Substitutions in a minibinder against a Chryseobacterium glyoxalase

The target is a protein from Chryseobacterium described as a glyoxalase, and the sequence used here may be one domain of it. Its binding site is mostly helical, with many hydrophobic side chains and some polar ones.

Target sequence: MLNKTDLRENLSIPASDDTGPIEVFQNQILRPVLKLQNEIFLMLFQDYAGSKIPDFNSLTTDKKINFIEQSLRKDHALRNIFIGMTIGMFTADEMKTYIPDKNVFNKRIITMLTERLKSQMKLM

Starting minibinder, 64 residues with three helices: MSDEERARILSDSAYLGMLYNGGSSRRDVRRAYRFVTRLYFRALGLSDAALEAYMAEFDEDDDD

Co-folded model of the target and the binder:
């Protein structure tokens, strides 16, 4: 059976002496996992947005940004899907790191996803 | 790795992640899982028949 980490791109993000363990996990694990699933996250959000706002793609940039931010801030079902897709890709060792700080990491996941969606609005 | 193997890994992983994350009923997790699985298969160019075969396997496991 293929290892889930075989799906990831290896991002060479250096750690500094000042980089704490949460930021190390963010750079070494979260970023590659989010990048792996980037296309699907865009498709998922586009389908979600289309169900809420007909002609979402016709909105101004500011209106798209606001909807992305409000959706990921307010819609707990949407957040649970995104978080599940992300943490489901972790190895057992990565889960061991995640679990004691899951609320912090979940907030980081949502923040990083929100920024990824905002930066890629043109692809939606 | 074939596209079908990739889609199955992504789908299984998402399902387990959603179950662990909690805060949703079993039915809500199953609905989200079916939705996400369809997106994975579509993104990888897999046929509707492959998707339906995979989802039939999932439905059988759930009945146990």
């Amino acid at each position: 059976m293929l290892n889930k980490t075989d799906l990831r791109e290896n991002l060479s993000i250096p750690a500094s002496d000042d980089t704490g363990p949460i930021e190390v996990f963010q750079n070494q694990i979260l970023r590659p996992v989010l990048k792996l699933q980037n296309e699907i996250f865009l498709m998922l959000f586009q389908d979600y947005a289309g169900s809420k706002i007909p002609d979402f793609n016709s909105l101004t940039t500011d209106k798209k940004i606001n909807f992305i931010e409000q959706s990921l801030r307010k819609d707990h079902a949407l957040r649970n899907i995104f978080i599940g897709m992300t943490i489901g890709m972790f190895t057992a060792d990565e889960m061991k790191t995640y679990i004691p700080d899951k609320n912090v990491f979940n907030k980081r996941i949502i923040t990083m996803l929100t920024e990824r969606l905002k930066s890629q609005m043109k692809l939606m | 790795m074939s596209d079908e193997e990739r889609a199955r890994i992504l789908s299984d992983s998402a399902y387990l992640g959603m179950l662990y994350n909690g805060g949703s009923s079993r039915r809500d997790v199953r609905r989200a899982y079916r939705f996400v699985t369809r997106l994975y298969f579509r993104a990888l160019g897999l046929s509707d028949a492959a998707l339906e075969a995979y989802m039939a396997e999932f439905d059988e496991d759930d009945d146990d």

All structures and binding outcomes described here come from computation, with no experimental measurement behind them. Each round alters the current lead, meaning the best design so far, and is judged against it.

1. What does S13W do in the binder's first helix? It is predicted to diminish binding sharply. Binder Ser13 rests against target Gly88, whereas the tryptophan variant cannot be placed reliably on the target. Glycine lets a neighbouring helix come very close, so there is probably too little room for an indole ring. The starting design remains the current lead.

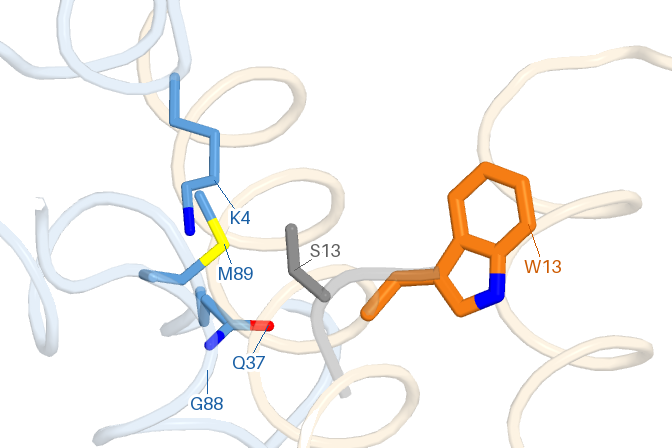
S13W overlaid on the earlier design's pose, with the old side chain gray, the new one orange and target Lys4, Gln37, Gly88 and Met89 blue. Throughout, dashed lines are the polar contacts of just the one model drawn; the description keeps to bonds found in a majority of the models.

2. How does Y33M, in the second helix, fare? Computed binding stays about the same, and the substitution is not kept. Neither tyrosine nor methionine at binder position 33 makes lasting contact with the target, which may explain why an aromatic ring and a flexible chain serve equally well.

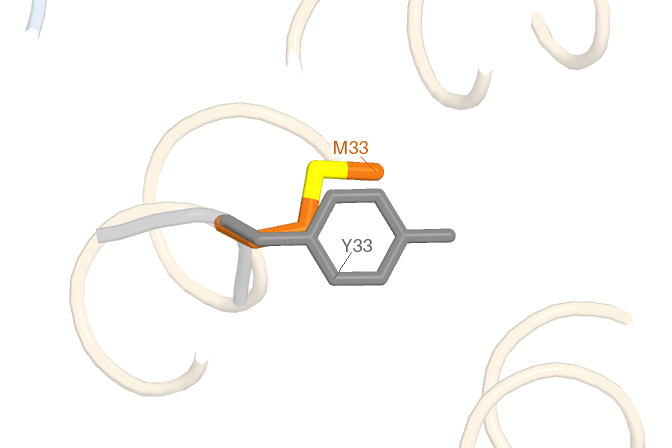
Y33M, with no target residue near enough to be drawn.

3. What follows from A14K in the first helix? The modelled interface deteriorates severely. Binder Ala14 sits against target Met85, and with lysine there is no dependable bound arrangement. A long, charged side chain is likely a poor substitute for a methyl group tucked against a nonpolar surface. Alanine stays.

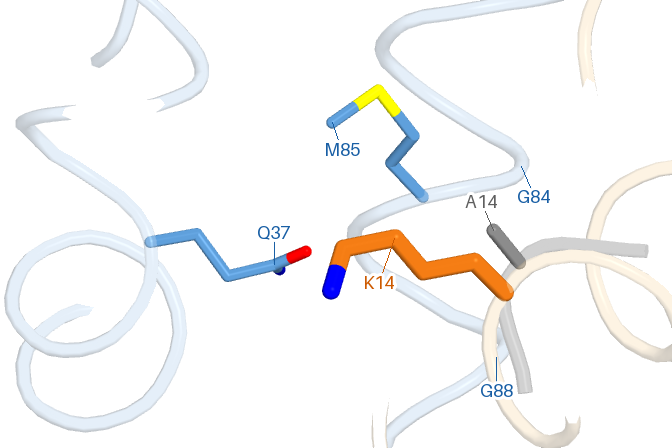
A14K beside target Gln37, Gly84, Met85 and Gly88.

4. What is the effect of G17A, further along that helix? Computed binding goes down steeply. Binder Gly17 only grazes target Gly84, Ile87 and Gly88, yet adding one methyl group leaves the binder without a credible position. The light contact probably reflects backbones lying too close to admit a side chain, and glycine is retained.

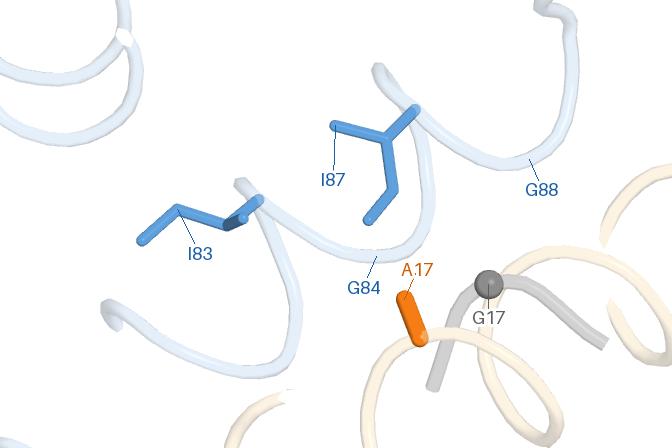
G17A facing target Ile83, Gly84, Ile87 and Gly88.

5. How does the design respond to G22Q, in the loop after the first helix? The substitution is predicted to diminish binding greatly and is dropped. Binder Gly22 brushes target Asn80, while the glutamine variant has no well-defined placement. Glycine can adopt backbone angles that other residues resist, so the turn may depend on it, though the contacts alone do not establish this.

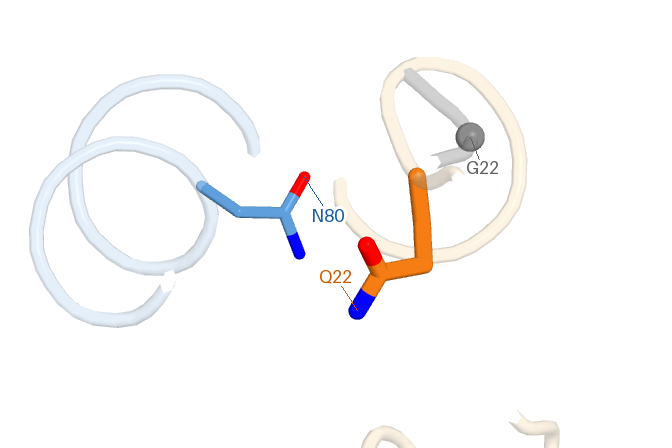
G22Q next to target Asn80.

6. What comes of L51A in the third helix? Computed binding goes up, and this variant becomes the current lead. Neither leucine nor alanine at binder position 51 touches the target consistently, and elsewhere binder Ala43 loses its contact with target Met43. The contacts do not explain the gain.

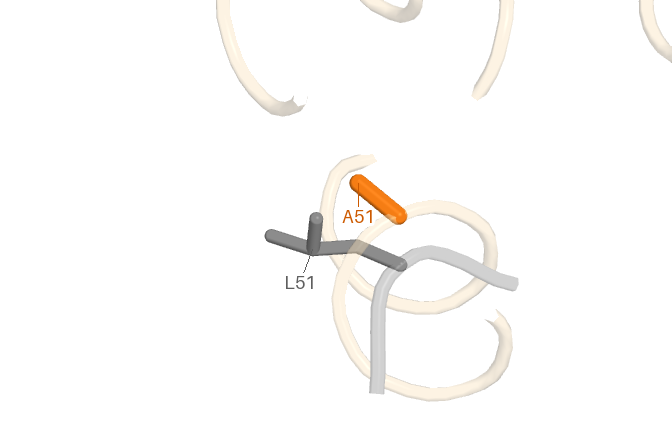
L51A, with no target residue within drawing range.

7. What happens with G22Q/L39N, in the loop and second helix? The modelled interface deteriorates drastically, and both are discarded. In the current lead, binder Gly22 skims target Asn80 and binder Leu39 lies against target Ile40, Met43 and Leu44; the variant finds no reliable fit. Polar asparagine seems ill suited to that hydrophobic patch, but G22Q is damaging alone in round 5, so the share of L39N is unknown.

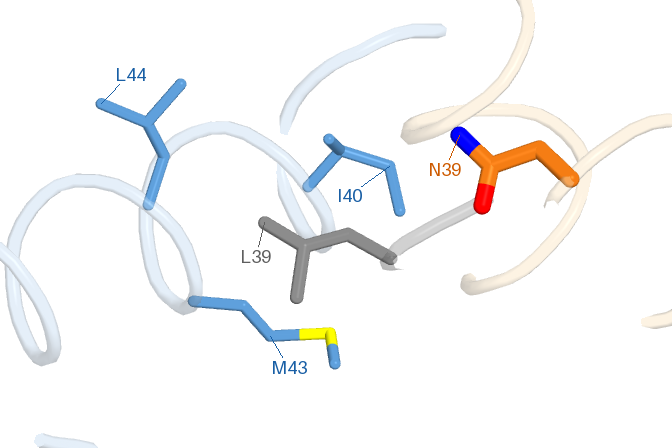
L39N overlaid on the earlier design's pose, near target Ile40, Met43 and Leu44.

8. What does N21H bring to the end of the first helix? It is predicted to boost binding and joins L51A in the current lead. Binder Asn21 hydrogen-bonds to target Asn80, including its backbone, and touches target Ile83. Histidine gives up the backbone bond but still hydrogen-bonds to Asn80 and packs against both residues, suggesting that its ring usefully combines polarity with a broad surface. The backbone of binder Gly23 also gains a hydrogen bond to Asn80, while binder Met1 and Leu39 lose touch with target Leu2 and Leu44, respectively.

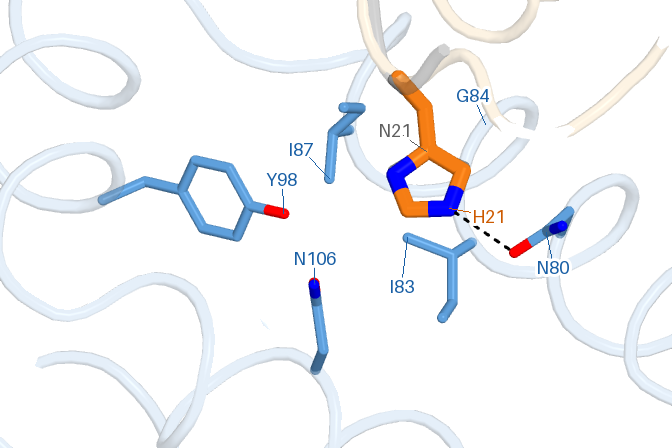
N21H among target Asn80, Ile83, Gly84, Ile87, Tyr98 and Asn106.

9. How does S13W behave with binder His21 and Ala51 in place? Computed binding goes down by a wide margin, so serine stays. Binder Ser13 now leans on target Met89, and replacing it again leaves no trustworthy model of the complex. The substitutions elsewhere apparently open no room for tryptophan.

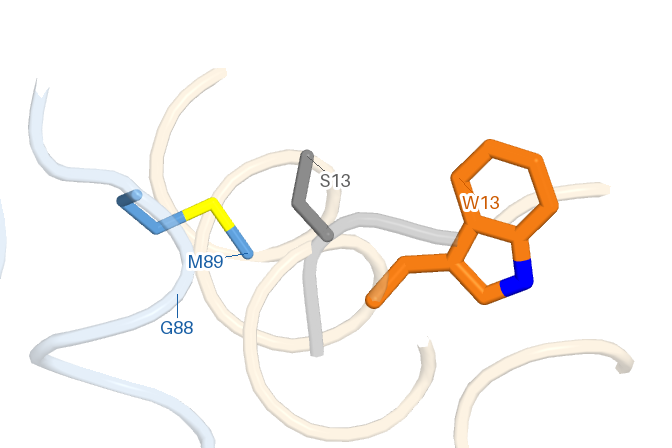
S13W overlaid on the earlier design's pose, by target Gly88 and Met89.

10. Where does A32M, in the second helix, take the design? The modelled interface is about as good as before, and the current lead stands. Binder Ala32 touches target Ile81; methionine keeps that contact and reaches target Leu44, while binder Met18 picks up target Met85. The added hydrophobic contact brings no clear benefit, perhaps because holding a flexible side chain still has its own cost.

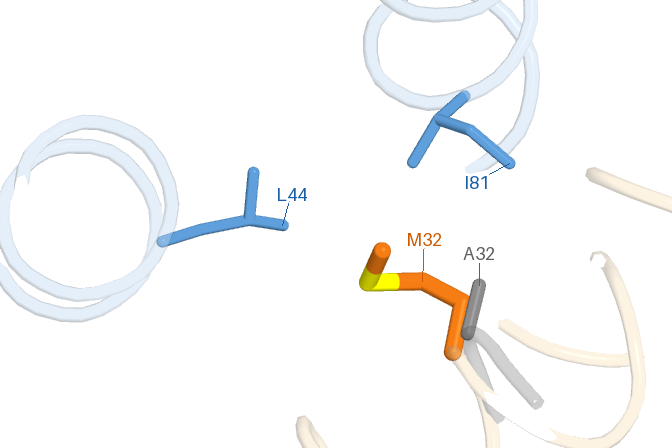
A32M alongside target Leu44 and Ile81.

11. What results from L10Y/H21P, both in the first helix? The pair is predicted to diminish binding and is not carried forward. Binder Tyr10 keeps leucine's contact with target Met89 and adds target Leu7 and Leu36. Binder Pro21, however, loses histidine's hold on target Asn80 and Ile83, and the bond from binder Gly23 disappears too. New packing by binder Ser13, Leu39 and Arg42 does not compensate. Proline, which cannot donate a hydrogen bond and strains helices, is the likelier cause, but neither substitution is tested alone.

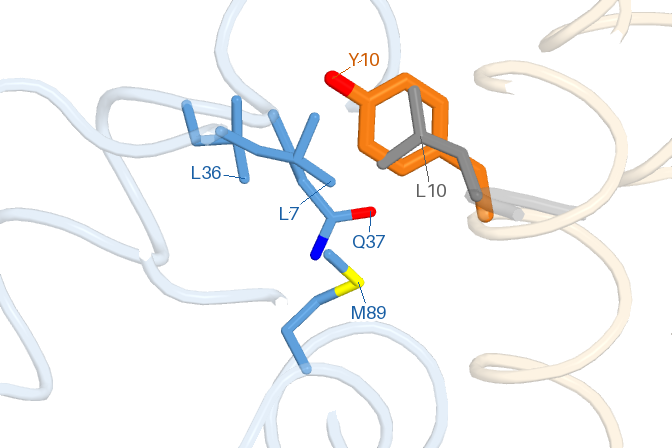
L10Y with target Leu7, Leu36, Gln37 and Met89.

12. How does G17Q/A43V, spanning the first two helices, turn out? Computed binding goes down heavily, and neither is kept. Binder Gly17 lightly meets target Gly84, Ile87 and Gly88, and binder Ala43 just reaches target Glu39 and Ile40; the variant has no convincing bound position. Given round 4, crowding at position 17 could account for this, leaving the effect of valine unresolved.

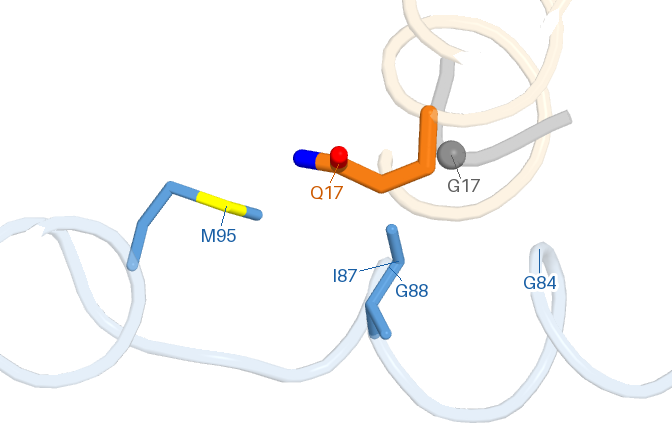
G17Q near target Gly84, Ile87, Gly88 and Met95.

13. What about R6M, early in the first helix? The modelled interface deteriorates, so arginine remains. Binder Arg6 has only a glancing contact with target Thr5, whereas methionine settles against target Leu7. Binder Leu39 regains target Leu44, but binder Tyr40 stops packing against target Gln37. That loss or the removal of a charge may matter, although the contacts give no clear explanation.

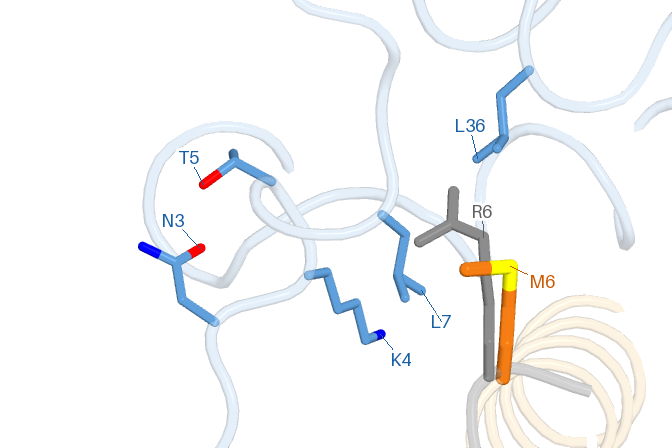
R6M near target Asn3, Lys4, Thr5, Leu7 and Leu36.

14. What does L39I/M55I do in the second and third helices? The modelled interface improves, and both substitutions enter the current lead. Binder Leu39 contacts target Ile40 and Met43, while isoleucine, which branches closer to the backbone, meets target Leu44 and Asp47. Binder Ser24 gains a hydrogen bond to target Asn80 as binder Gly23 loses its own. Binder Phe35 and Tyr40 gain target Ile81 and Met85, respectively, and binder Ser13 leaves target Met89. The second helix may be better seated. Binder position 55 has no stable target contact with either residue, but round 6 shows that such positions can matter, so the credit belongs to the pair.

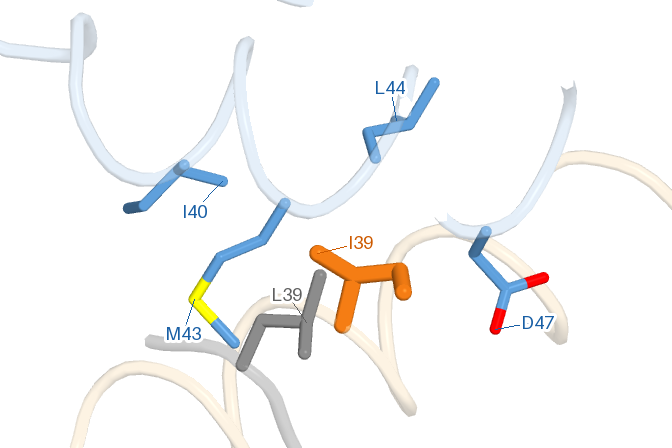
L39I beside target Ile40, Met43, Leu44 and Asp47.

15. How does S13W fare alongside binder Ile39 and Ile55? It is predicted to diminish binding severely and is set aside. Binder Ser13 is back against target Gly88, and the tryptophan variant again lacks a reliable placement. The same result in different backgrounds points to a local shortage of space.

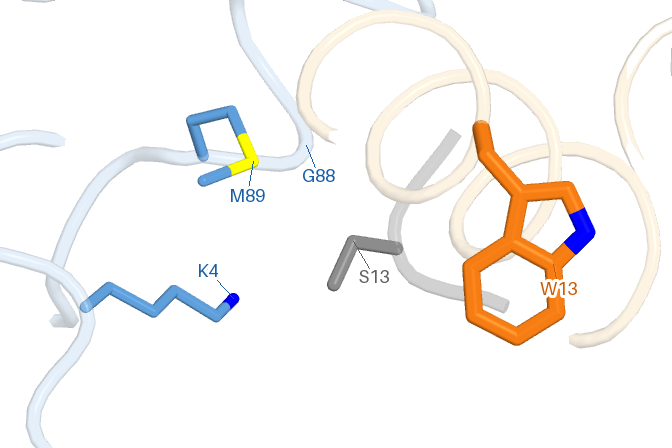
S13W overlaid on the earlier design's pose, with target Lys4, Gly88 and Met89.

16. What is the outcome of S13W/I39L, which returns leucine to binder position 39? Computed binding goes down sharply, leaving the current lead in place. Binder Ser13 contacts target Gly88 and binder Ile39 contacts target Leu44 and Asp47, but the variant's position is too uncertain to assign contacts. Tryptophan is probably responsible, since it is unfavorable with either residue at position 39.

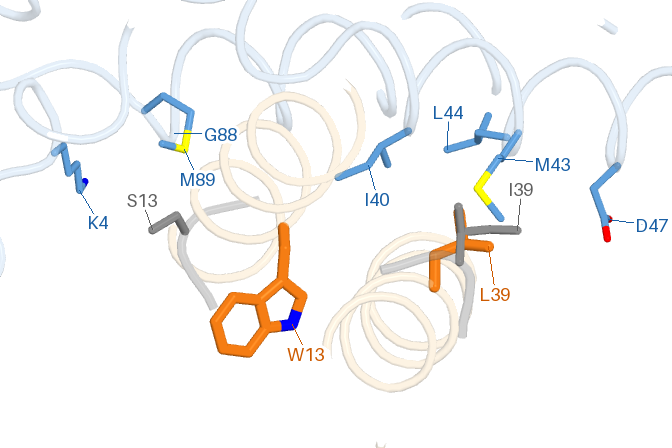
S13W/I39L overlaid on the earlier design's pose, with target Lys4, Ile40, Met43, Leu44, Asp47, Gly88 and Met89.

17. What follows from Y40F in the second helix? The modelled interface deteriorates, and tyrosine is kept. Binder Phe40 still lies against target Ile40 and Met85, but without the hydroxyl it loses both the hydrogen bond and the packing with target Gln37. Binder Val36 also loses target Met85, and new contacts from binder Arg6, Leu10 and Gly23 do not make up the difference. Tyrosine seems to suit this spot by offering a ring to the hydrophobic residues and a hydroxyl to the nearby amide.

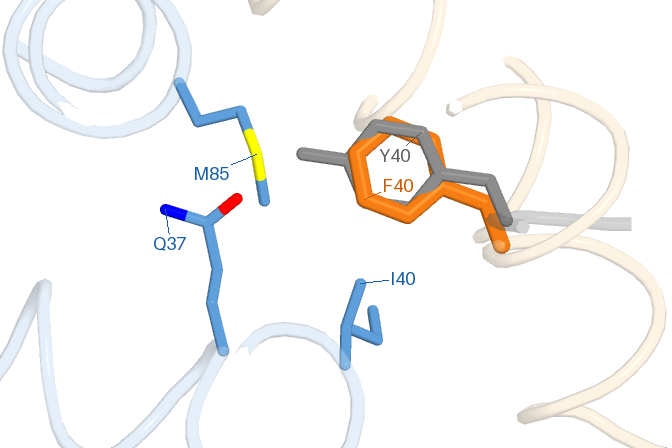
Y40F with target Gln37, Ile40 and Met85.

18. How does V36I, one helical turn earlier, compare? Computed binding goes down, so valine stays. Binder Val36 nestles against target Met85, whereas isoleucine only brushes target Leu44 and Ile81. Binder Phe35 loses its contact with Ile81, and the salt bridge between binder Arg42 and target Asp47 breaks. One extra carbon may be enough to nudge the helix out of its fit.

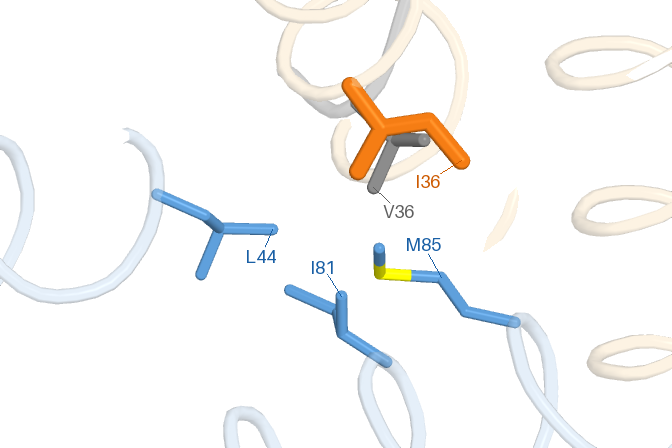
V36I among target Leu44, Ile81 and Met85.

19. What does G17S do in the first helix? It is predicted to diminish binding greatly and is not adopted. Binder Gly17 passes close over target Gly84, Ile87 and Gly88, and the serine variant yields no dependable complex. Polar serine and nonpolar alanine fare alike, which suggests that the obstacle is size.

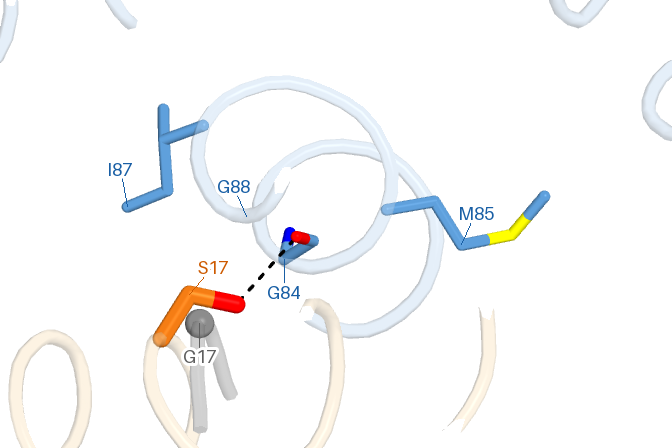
G17S facing target Gly84, Met85, Ile87 and Gly88.

The best design overall comes from round 14 and carries N21H/L39I/L51A/M55I. Its computed binding is far better than that of the starting design, and its interface is modelled with confidence.

Final sequence: MSDEERARILSDSAYLGMLYHGGSSRRDVRRAYRFVTRIYFRALGLSDAAAEAYIAEFDEDDDD

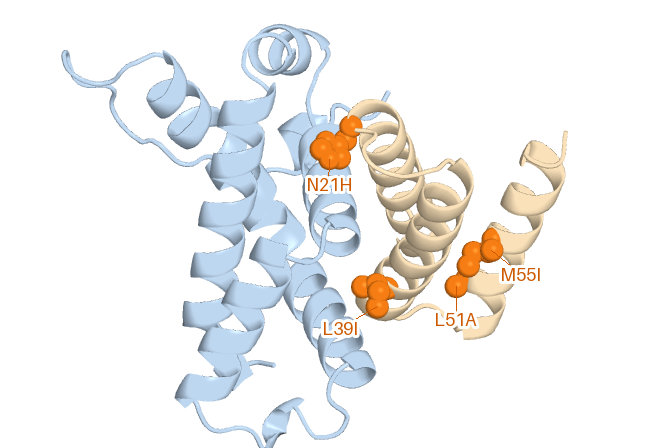
The whole final complex, with the target pale blue, the binder pale orange and the side chains that differ from the start as orange spheres.

Against this target, the predictions favor a first helix with small residues facing target Gly84, Met85 and Gly88, namely binder Ser13, Ala14 and Gly17. Larger residues flank them: binder Leu10 on target Met89, binder Met18 on target Ile81, and binder Tyr20 on target Met95 and Ile99. At binder position 21, histidine is preferred to asparagine, apparently because it both packs against and hydrogen-bonds to target Asn80, which binder Ser24 also engages.

On the second helix, the predictions favor closely fitted hydrophobic side chains, with binder Ala32, Phe35, Val36, Ile39 and Ala43 covering target Ile40, Met43, Leu44, Ile81 and Met85. Support for binder Ile39 comes only in combination with Ile55. Binder Tyr40 adds a hydrogen bond to target Gln37, and binder Arg42 a salt bridge to target Asp47. Away from the main contacts, binder Ala51 is favored over leucine and Arg6 over methionine, for unclear reasons.

The predictions argue against tryptophan at binder position 13, lysine at 14, even a small side chain at 17, glutamine at 22, isoleucine at 36, loss of the hydroxyl at 40 and probably proline at 21. Added hydrophobic contact alone is not enough: the favored designs preserve the close approach of the helices and their hydrogen bonds to target Gln37 and Asn80.